Mutating a minibinder against a bacterial nucleotidyltransferase

Target, a bacterial nucleotidyltransferase: MIIDITPLEKAVARLREGLIRYQQDTADTQIRDGLIQRFEFTYELSHKLLRRWLAATAASPDAIHALTFQDLIRVGNEQGLLRGDWTAWRSYREMRARTSHTYDEDTALQVVAGIPAFLNEAEYLYGKLAERLR

Starting binder: DEEEEDEITAEEEEFFELFENGQLESPYFALKRAWRREYRAANAAGDDDDDDDDDEDEDEEEEADEEFISFFADKFIIYFERQ

Modelled complex:
């Protein structure tokens, strides 16, 4: 099975650019909405590619497919693919859930506040997957 | 052929190109609106009649939005796999 991680590379780059742009003009809600959407996209790609990688390299791919999200993070951590543990990833999942409610200003600001930490995690995951695919 | 099954539309490709190049994501709102319209059409494909009387559509739109992002992540992956 061939796993192409280029989508994650691009998403991480755009998320970083969006964060930098937002920090230059925090009053522009259009820029902020774009940043939040880049977070949603990068989060989904990170989750999908982590699961695909673990399933493709596992002795029992069916066991990976059966994992809860929490157990998926535990396995990813055990394999050195993730910088954050469950506490961090639970926070990122809560941020992802809040993106349905960012019509509320405080909710949008809460999501944005967590994006720098998530970006660092997504960059770490990409880097580790890239090392493994060499 | 195989492109019919992948259904990457011109608007979606424009979004992916803009996203890839770090440019303004001007088609985003239009794509999300089109997705919500298609999502409602798919739900109405059953034996559905007139049901816009009582339910507010907010929960359905939240579900559609969640599926939009997940679906677009899959399409983005496919976009690169075809390269």
């Amino acid at each position: 099975m061939i796993i192409d991680i280029t989508p994650l590379e691009k998403a991480v780059a755009r998320l970083r650019e969006g964060l930098i742009r937002y920090q230059q003009d925090t009053a522009d809600t259009q820029i902020r909405d774009g940043l939040i959407q880049r977070f949603e996209f990068t989060y989904e790609l990170s989750h999908k590619l982590l699961r695909r990688w673990l399933a493709a390299t596992a002795a029992s791919p069916d066991a990976i497919h059966a994992l809860t999200f929490q157990d998926l993070i535990r396995v990813g951590n055990e394999q050195g693919l993730l910088r954050g543990d469950w506490t961090a990833w639970r926070s990122y999942r809560e941020m992802r859930a809040r993106t349905s409610h960012t019509y509320d200003e405080d909710t949008a600001l809460q999501v944005v506040a967590g994006i720098p930490a998530f970006l660092n995690e997504a960059e770490y995951l990409y880097g580790k997957l890239a090392e493994r695919l060499r | 052929d195989e492109e019919e099954e992948d259904e990457i539309t011109a608007e979606e490709e424009e979004f992916f190109e803009l996203f890839e190049n770090g440019q303004l994501e001007s088609p985003y709102f239009a794509l999300k609106r089109a997705w919500r319209r298609e999502y409602r059409a798919a739900n109405a494909a059953g034996d559905d009649d007139d049901d816009d009387d009582d339910d507010e559509d907010e929960d359905e739109e939240e579900e559609a939005d969640e599926e939009f992002i997940s679906f677009f992540a899959d399409k983005f992956i496919i976009y690169f796999e075809r390269q």

All structures and outcomes here are computed predictions, and none has been checked by experiment.

1. With asparagine in place of the binder's Phe19, glutamine in place of Tyr28 and arginine in place of Glu81, the mutant ranks worse than the start. It has no reliable binding pose. Phe19 lay against the target's Ala11, Arg14 and Phe41, Tyr28 against Gln37, and Glu81 paired with Arg52. Lost aromatic packing and charge repulsion could both contribute.

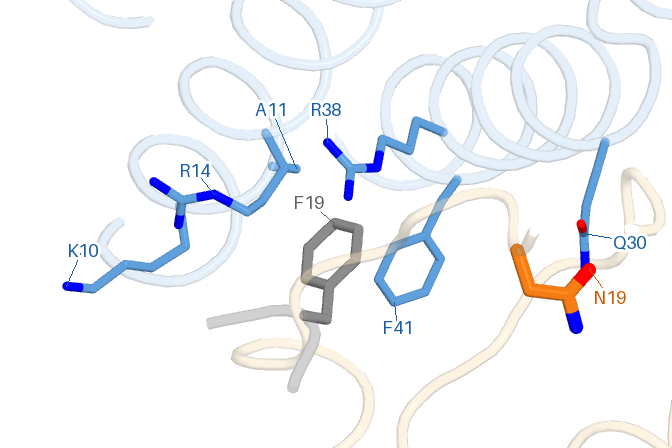
Asparagine in place of Phe19, overlaid on the earlier pose near Ala11, Arg14 and Phe41, with the old side chain gray, the new orange and target residues blue. Only one of the repeated predictions is pictured each time, with dashes for its possible hydrogen bonds; the text goes by what most predictions agree on, which may be fewer bonds.

2. Leucine in place of Ala73, with tryptophan in place of both Ile77 and Phe80, also ranks below the start. Its placement is uncertain. The original third-helix residues together cover the target's Pro7, Leu45 and Lys48, where larger side chains may not fit.

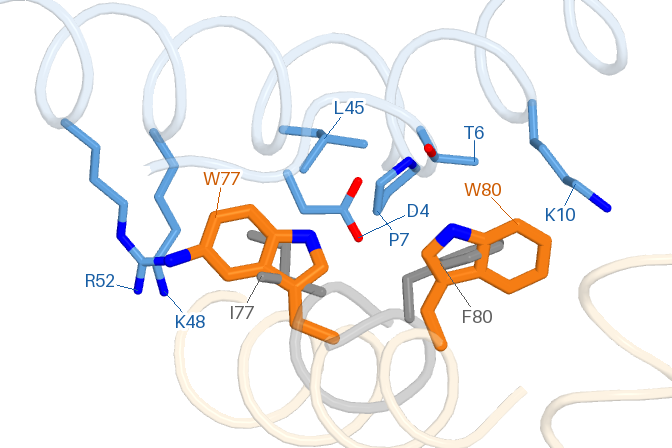
Tryptophans in place of Ile77 and Phe80, near target Pro7, Lys10 and Leu45.

3. The predicted effect is negative for aspartate in place of Asn21 and tyrosine in place of both Ala73 and Glu81. No dependable pose emerges. Asn21 had no lasting contact, so crowding at the target's Leu45 and Lys48 or losing the Arg52 salt bridge seems likelier to matter.

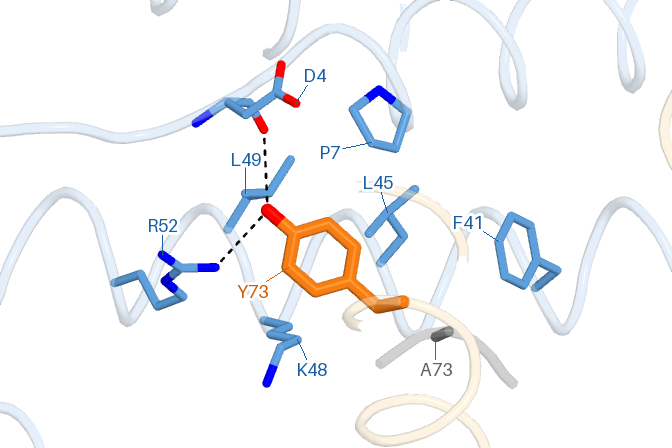
Tyrosine in place of Ala73, near target Leu45 and Lys48.

4. Proline in place of Ala10, tyrosine in place of Phe76 and glutamine in place of Phe80 together rank far better, and this mutant becomes the running best. Pro10, like the alanine, makes no regular target contact. Tyr76 keeps the target's Pro7, Phe41 and Leu45 but leaves Lys10, while Gln80 keeps Pro7 and Lys10 but leaves Thr6. Elsewhere, binder Gly22 gains a backbone hydrogen bond to Arg38, Leu24 meets Ile31, and Tyr28 meets Glu40. The binder may sit better overall, though no single mutation can take the credit.

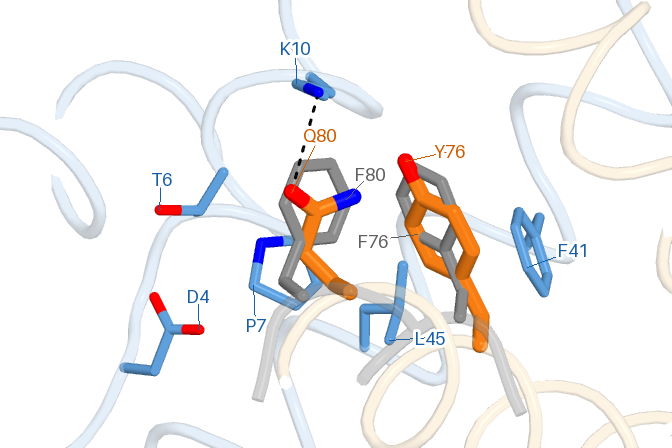
Tyrosine in place of Phe76 and glutamine in place of Phe80, near target Pro7, Lys10 and Phe41.

5. With tryptophan in place of Glu66, tyrosine in place of Ile69 and phenylalanine in place of Ser70, predicted affinity is far lower. The binder cannot be placed reliably. Ile69 fitted against the target's Glu40, Glu44 and Arg96, and Ser70 hydrogen-bonded to Lys48. Large rings probably suit this charged surface poorly.

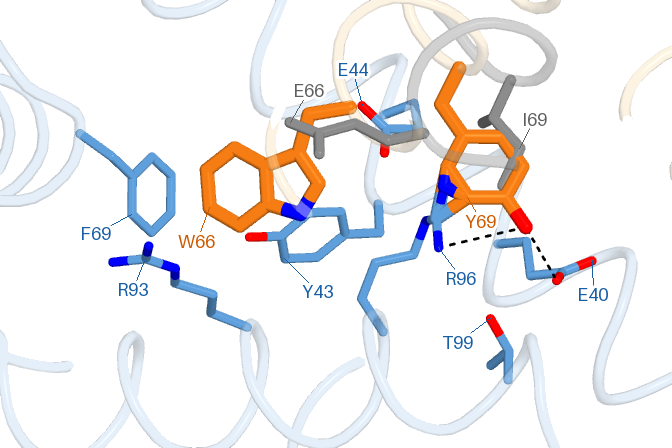
Tyrosine in place of Ile69 and tryptophan in place of Glu66, near target Glu40, Glu44 and Arg96.

6. A mutant with leucine in place of Glu20, tyrosine in place of Phe29 and methionine in place of Ala73 ranks far lower. Its pose is unresolved. Leucine cannot keep Glu20's salt bridge to the target's Lys10, tyrosine adds a hydroxyl where Phe29 met Asp33 and Gln37, and methionine may crowd Glu44, Leu45 and Lys48.

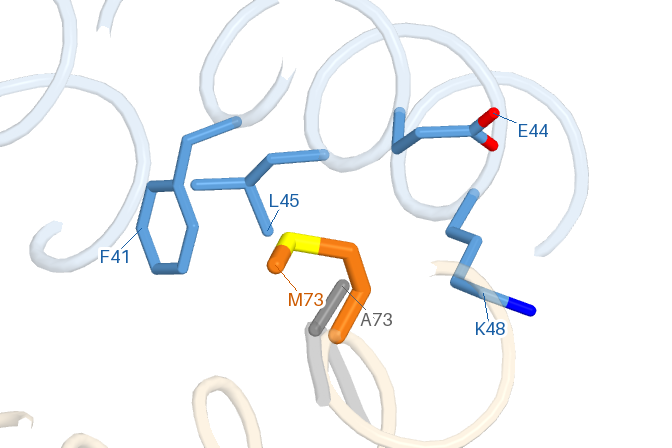
Methionine in place of Ala73, near target Glu44, Leu45 and Lys48.

7. Phenylalanine in place of Tyr28 comes out far behind in the prediction. The ring still rests on the target's Gln37 but loses its packing and hydrogen bond with Glu40. Despite new contacts elsewhere, binder Lys32 loses its Glu40 salt bridge, and Phe15 and Leu24 let go of Phe41 and Ile31. The hydroxyl appears to anchor the second helix.

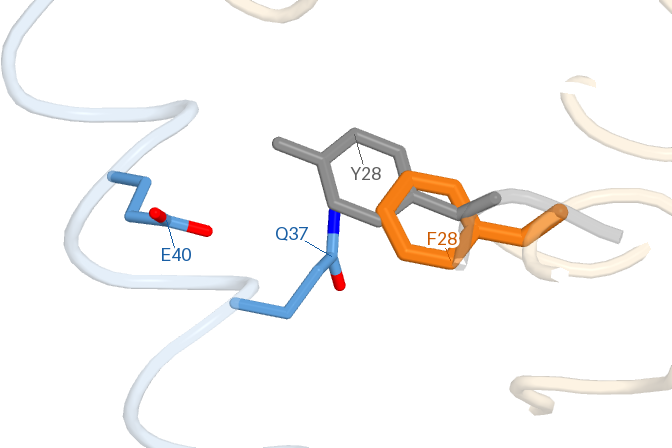
Phenylalanine in place of Tyr28, near target Gln37 and Glu40.

8. Glutamine in place of Glu20 ranks worse. The backbone hydrogen bond to the target's Arg14 survives, but the salt bridge and packing with Lys10 disappear, and binder Gln80 also loses Lys10. Because glutamine is similar in size but neutral, the charge is probably what matters.

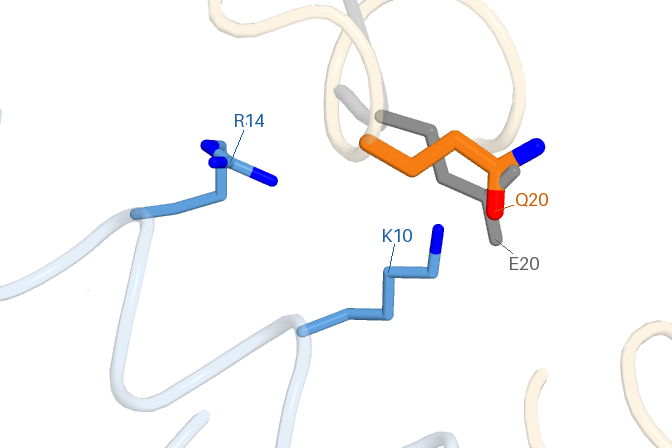
Glutamine in place of Glu20, near target Lys10 and Arg14.

9. For leucine in place of Glu20, isoleucine in place of Phe29 and aspartate in place of Glu62, the predicted effect is strongly negative. No trustworthy pose is found. The charge facing the target's Lys10 is gone, as is the ring against Asp33 and Gln37, and aspartate may be too short to keep Glu62's hydrogen bond with His101.

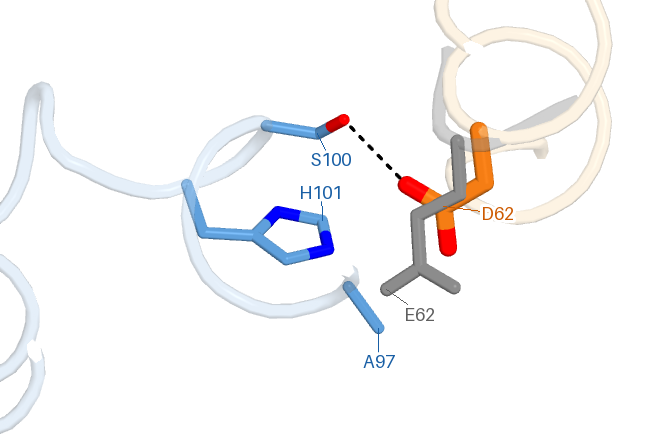
Aspartate in place of Glu62, near target Ser100 and His101.

10. Isoleucine in place of Asp74 ranks far worse. This mutation alone leaves the pose uncertain. Asp74 lay against the target's Lys48 and formed a salt bridge with it, suggesting that this lysine needs an acidic partner.

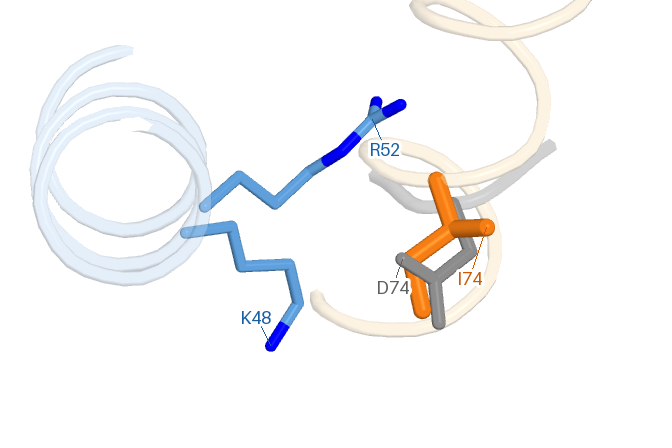
Isoleucine in place of Asp74, near target Lys48 and Arg52.

11. With phenylalanine back in place of Tyr76, predicted affinity is lower. Either ring touches the target's Pro7, Phe41 and Leu45, but binder Leu24 now loses Ile31 and Gln80 loses Lys10. Tyrosine thus seems to supply part of mutant 4's gain, although the contacts show no direct role for its hydroxyl.

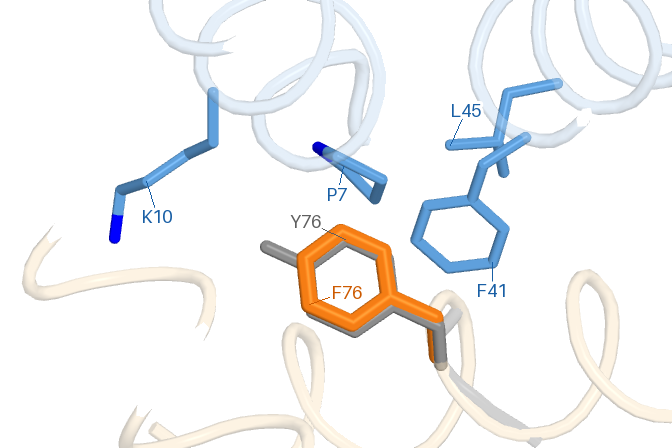
Phenylalanine in place of Tyr76, near target Pro7, Phe41 and Leu45.

12. Serine in place of Glu66 comes out ahead in the prediction and joins the running best. Both residues only graze the target's Arg96, so the contacts do not explain the gain.

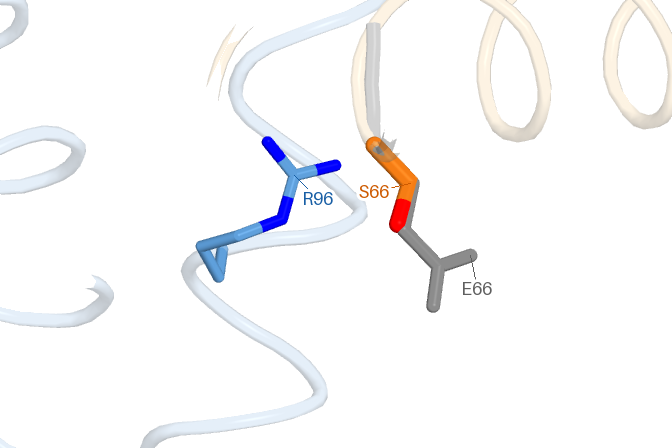
Serine in place of Glu66, near target Arg96.

13. Aspartate in place of Glu25, phenylalanine in place of Tyr28 and alanine in place of Glu62 rank far lower together. Asp25 gains a salt bridge to the target's Arg38, but Phe28 loses Glu40, and Ala62 trades His101 for a backbone hydrogen bond to Ser100. Binder Phe15 and Asp65 also lose contacts. Judging by mutant 7, the missing hydroxyl could suffice to explain the drop.

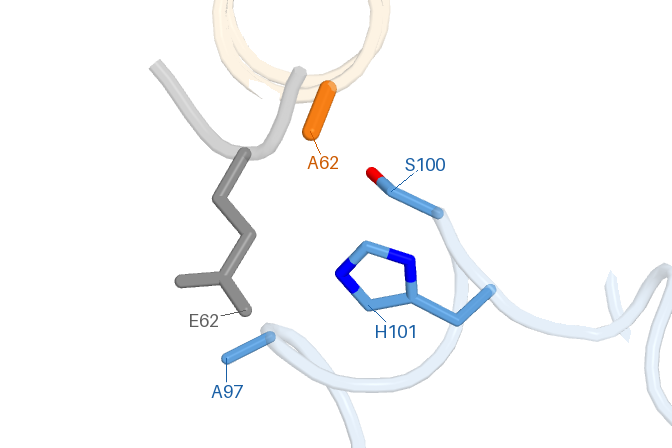
Alanine in place of Glu62, near target Ser100 and His101.

14. The mutant with alanine in place of Asn21 and leucine in place of both Glu63 and Phe72 ranks far worse. Positions 21 and 63 lack persistent target contacts before and after, and Leu72 still touches the target's Phe41. Some contacts appear elsewhere, but binder Phe29, Lys32 and Arg36 lose Gln37, Glu40 and Ser100, respectively. Perhaps the larger ring helped position the second helix.

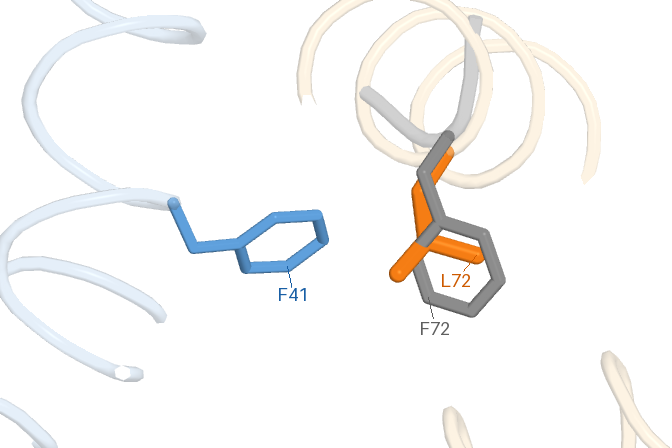
Leucine in place of Phe72, near target Phe41.

15. Alanine in place of Leu24 has a negative predicted effect. In this binder loop, leucine reached the target's Ile31, whereas alanine only brushes Arg38. The likely cost is the lost hydrophobic contact.

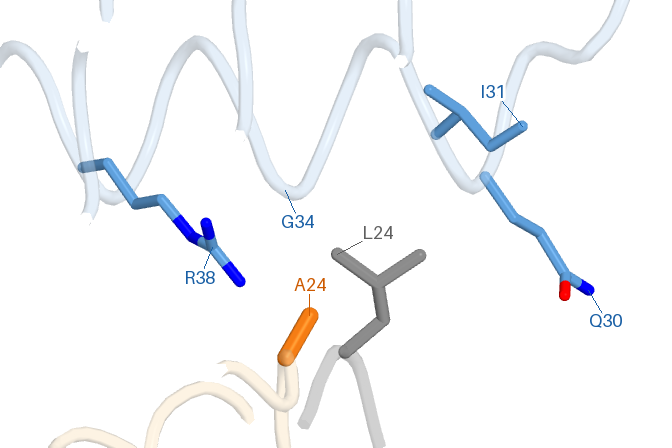
Alanine in place of Leu24, near target Ile31 and Arg38.

16. With aspartate in place of both Glu25 and Ser70, and alanine in place of Glu62, the mutant falls far behind in the prediction. Asp70 turns a hydrogen bond with the target's Lys48 into a salt bridge but lies close to the like-charged Glu44. Ala62 loses His101, Asp25 makes only glancing contacts, and binder Phe15 leaves Gln37 and Phe41. Repulsion and lost contacts may outweigh the new charge pair.

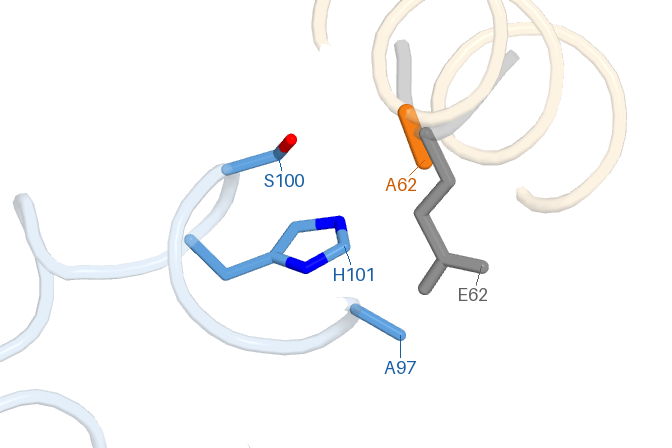
Alanine in place of Glu62, near target Ala97, Ser100 and His101.

17. Predicted affinity is far lower with glutamine in place of Phe19, methionine in place of Tyr76 and lysine in place of Gln80. There is no convincing pose. Both lost rings had packed against the target's Phe41, and the new lysine may be repelled by its Lys10.

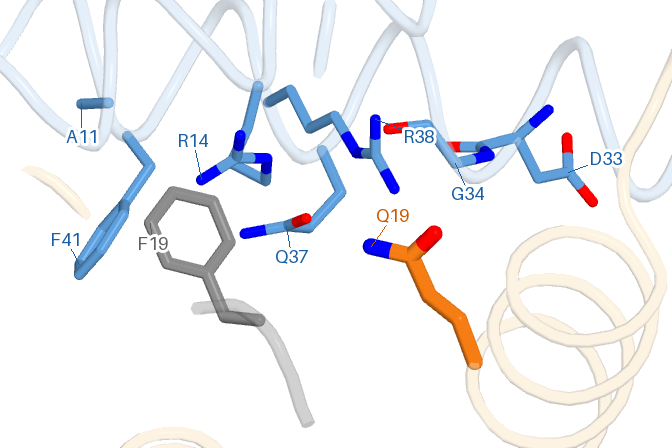
Glutamine in place of Phe19, overlaid on the earlier pose near target Ala11, Arg14 and Phe41.

18. Phenylalanine in place of Tyr28, now alongside Ser66, ranks far worse. Again the ring keeps the target's Gln37 and loses Glu40. Binder Phe15 and Phe72 also leave Phe41, and Arg36 loses Ser100, supporting the idea that the hydroxyl steadies the wider interface.

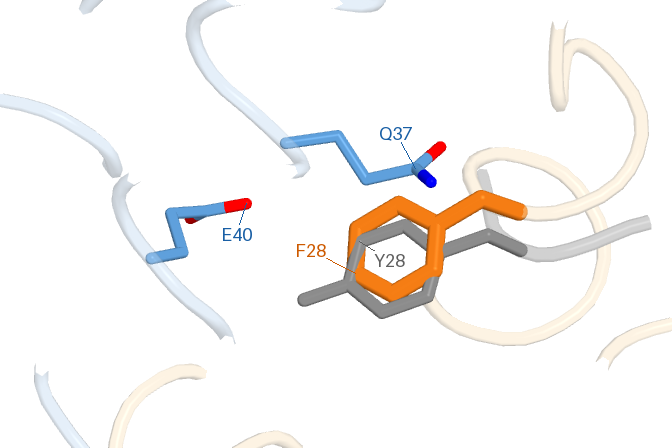
Phenylalanine in place of Tyr28, beside target Gln37 and Glu40.

The best design is mutant 12, which carries Pro10, Ser66, Tyr76 and Gln80 and ranks far better than the start, with a confidently predicted interface.

Final binder: DEEEEDEITPEEEEFFELFENGQLESPYFALKRAWRREYRAANAAGDDDDDDDDDEDEDEEEEADSEFISFFADKYIIYQERQ

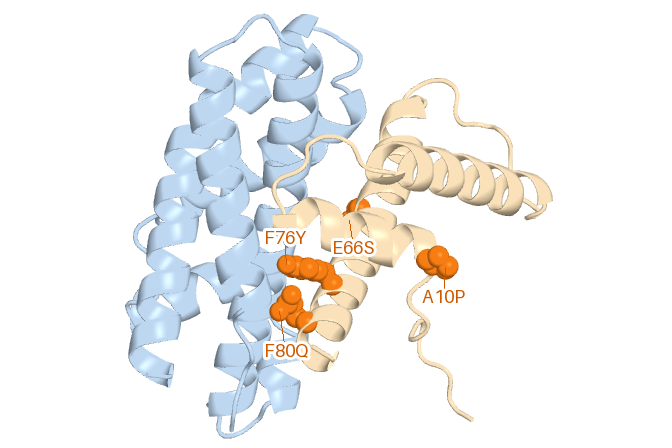
The final complex, with the target pale blue, the binder pale orange and side chains that differ from the start as orange spheres.

The predictions favor a binder that covers the target's hydrophobic Pro7, Phe41 and Leu45 with Phe15, Phe19, Phe72, Tyr76 and Ile77, and pairs the surrounding charges. Single mutations give the clearest evidence: tyrosine at binder position 28 to hydrogen-bond with Glu40, acids at 20 and 74 for Lys10 and Lys48, leucine at 24 for Ile31, tyrosine over phenylalanine at 76, and serine over glutamate at 66.

Combined mutations suggest, less firmly, keeping Glu62 for the target's His101, Glu81 for Arg52, a small neutral residue at 70 and alanine at 73. The predictions disfavor adding bulk along the third helix, removing aromatic rings around Phe41, and stripping charged target residues of their partners.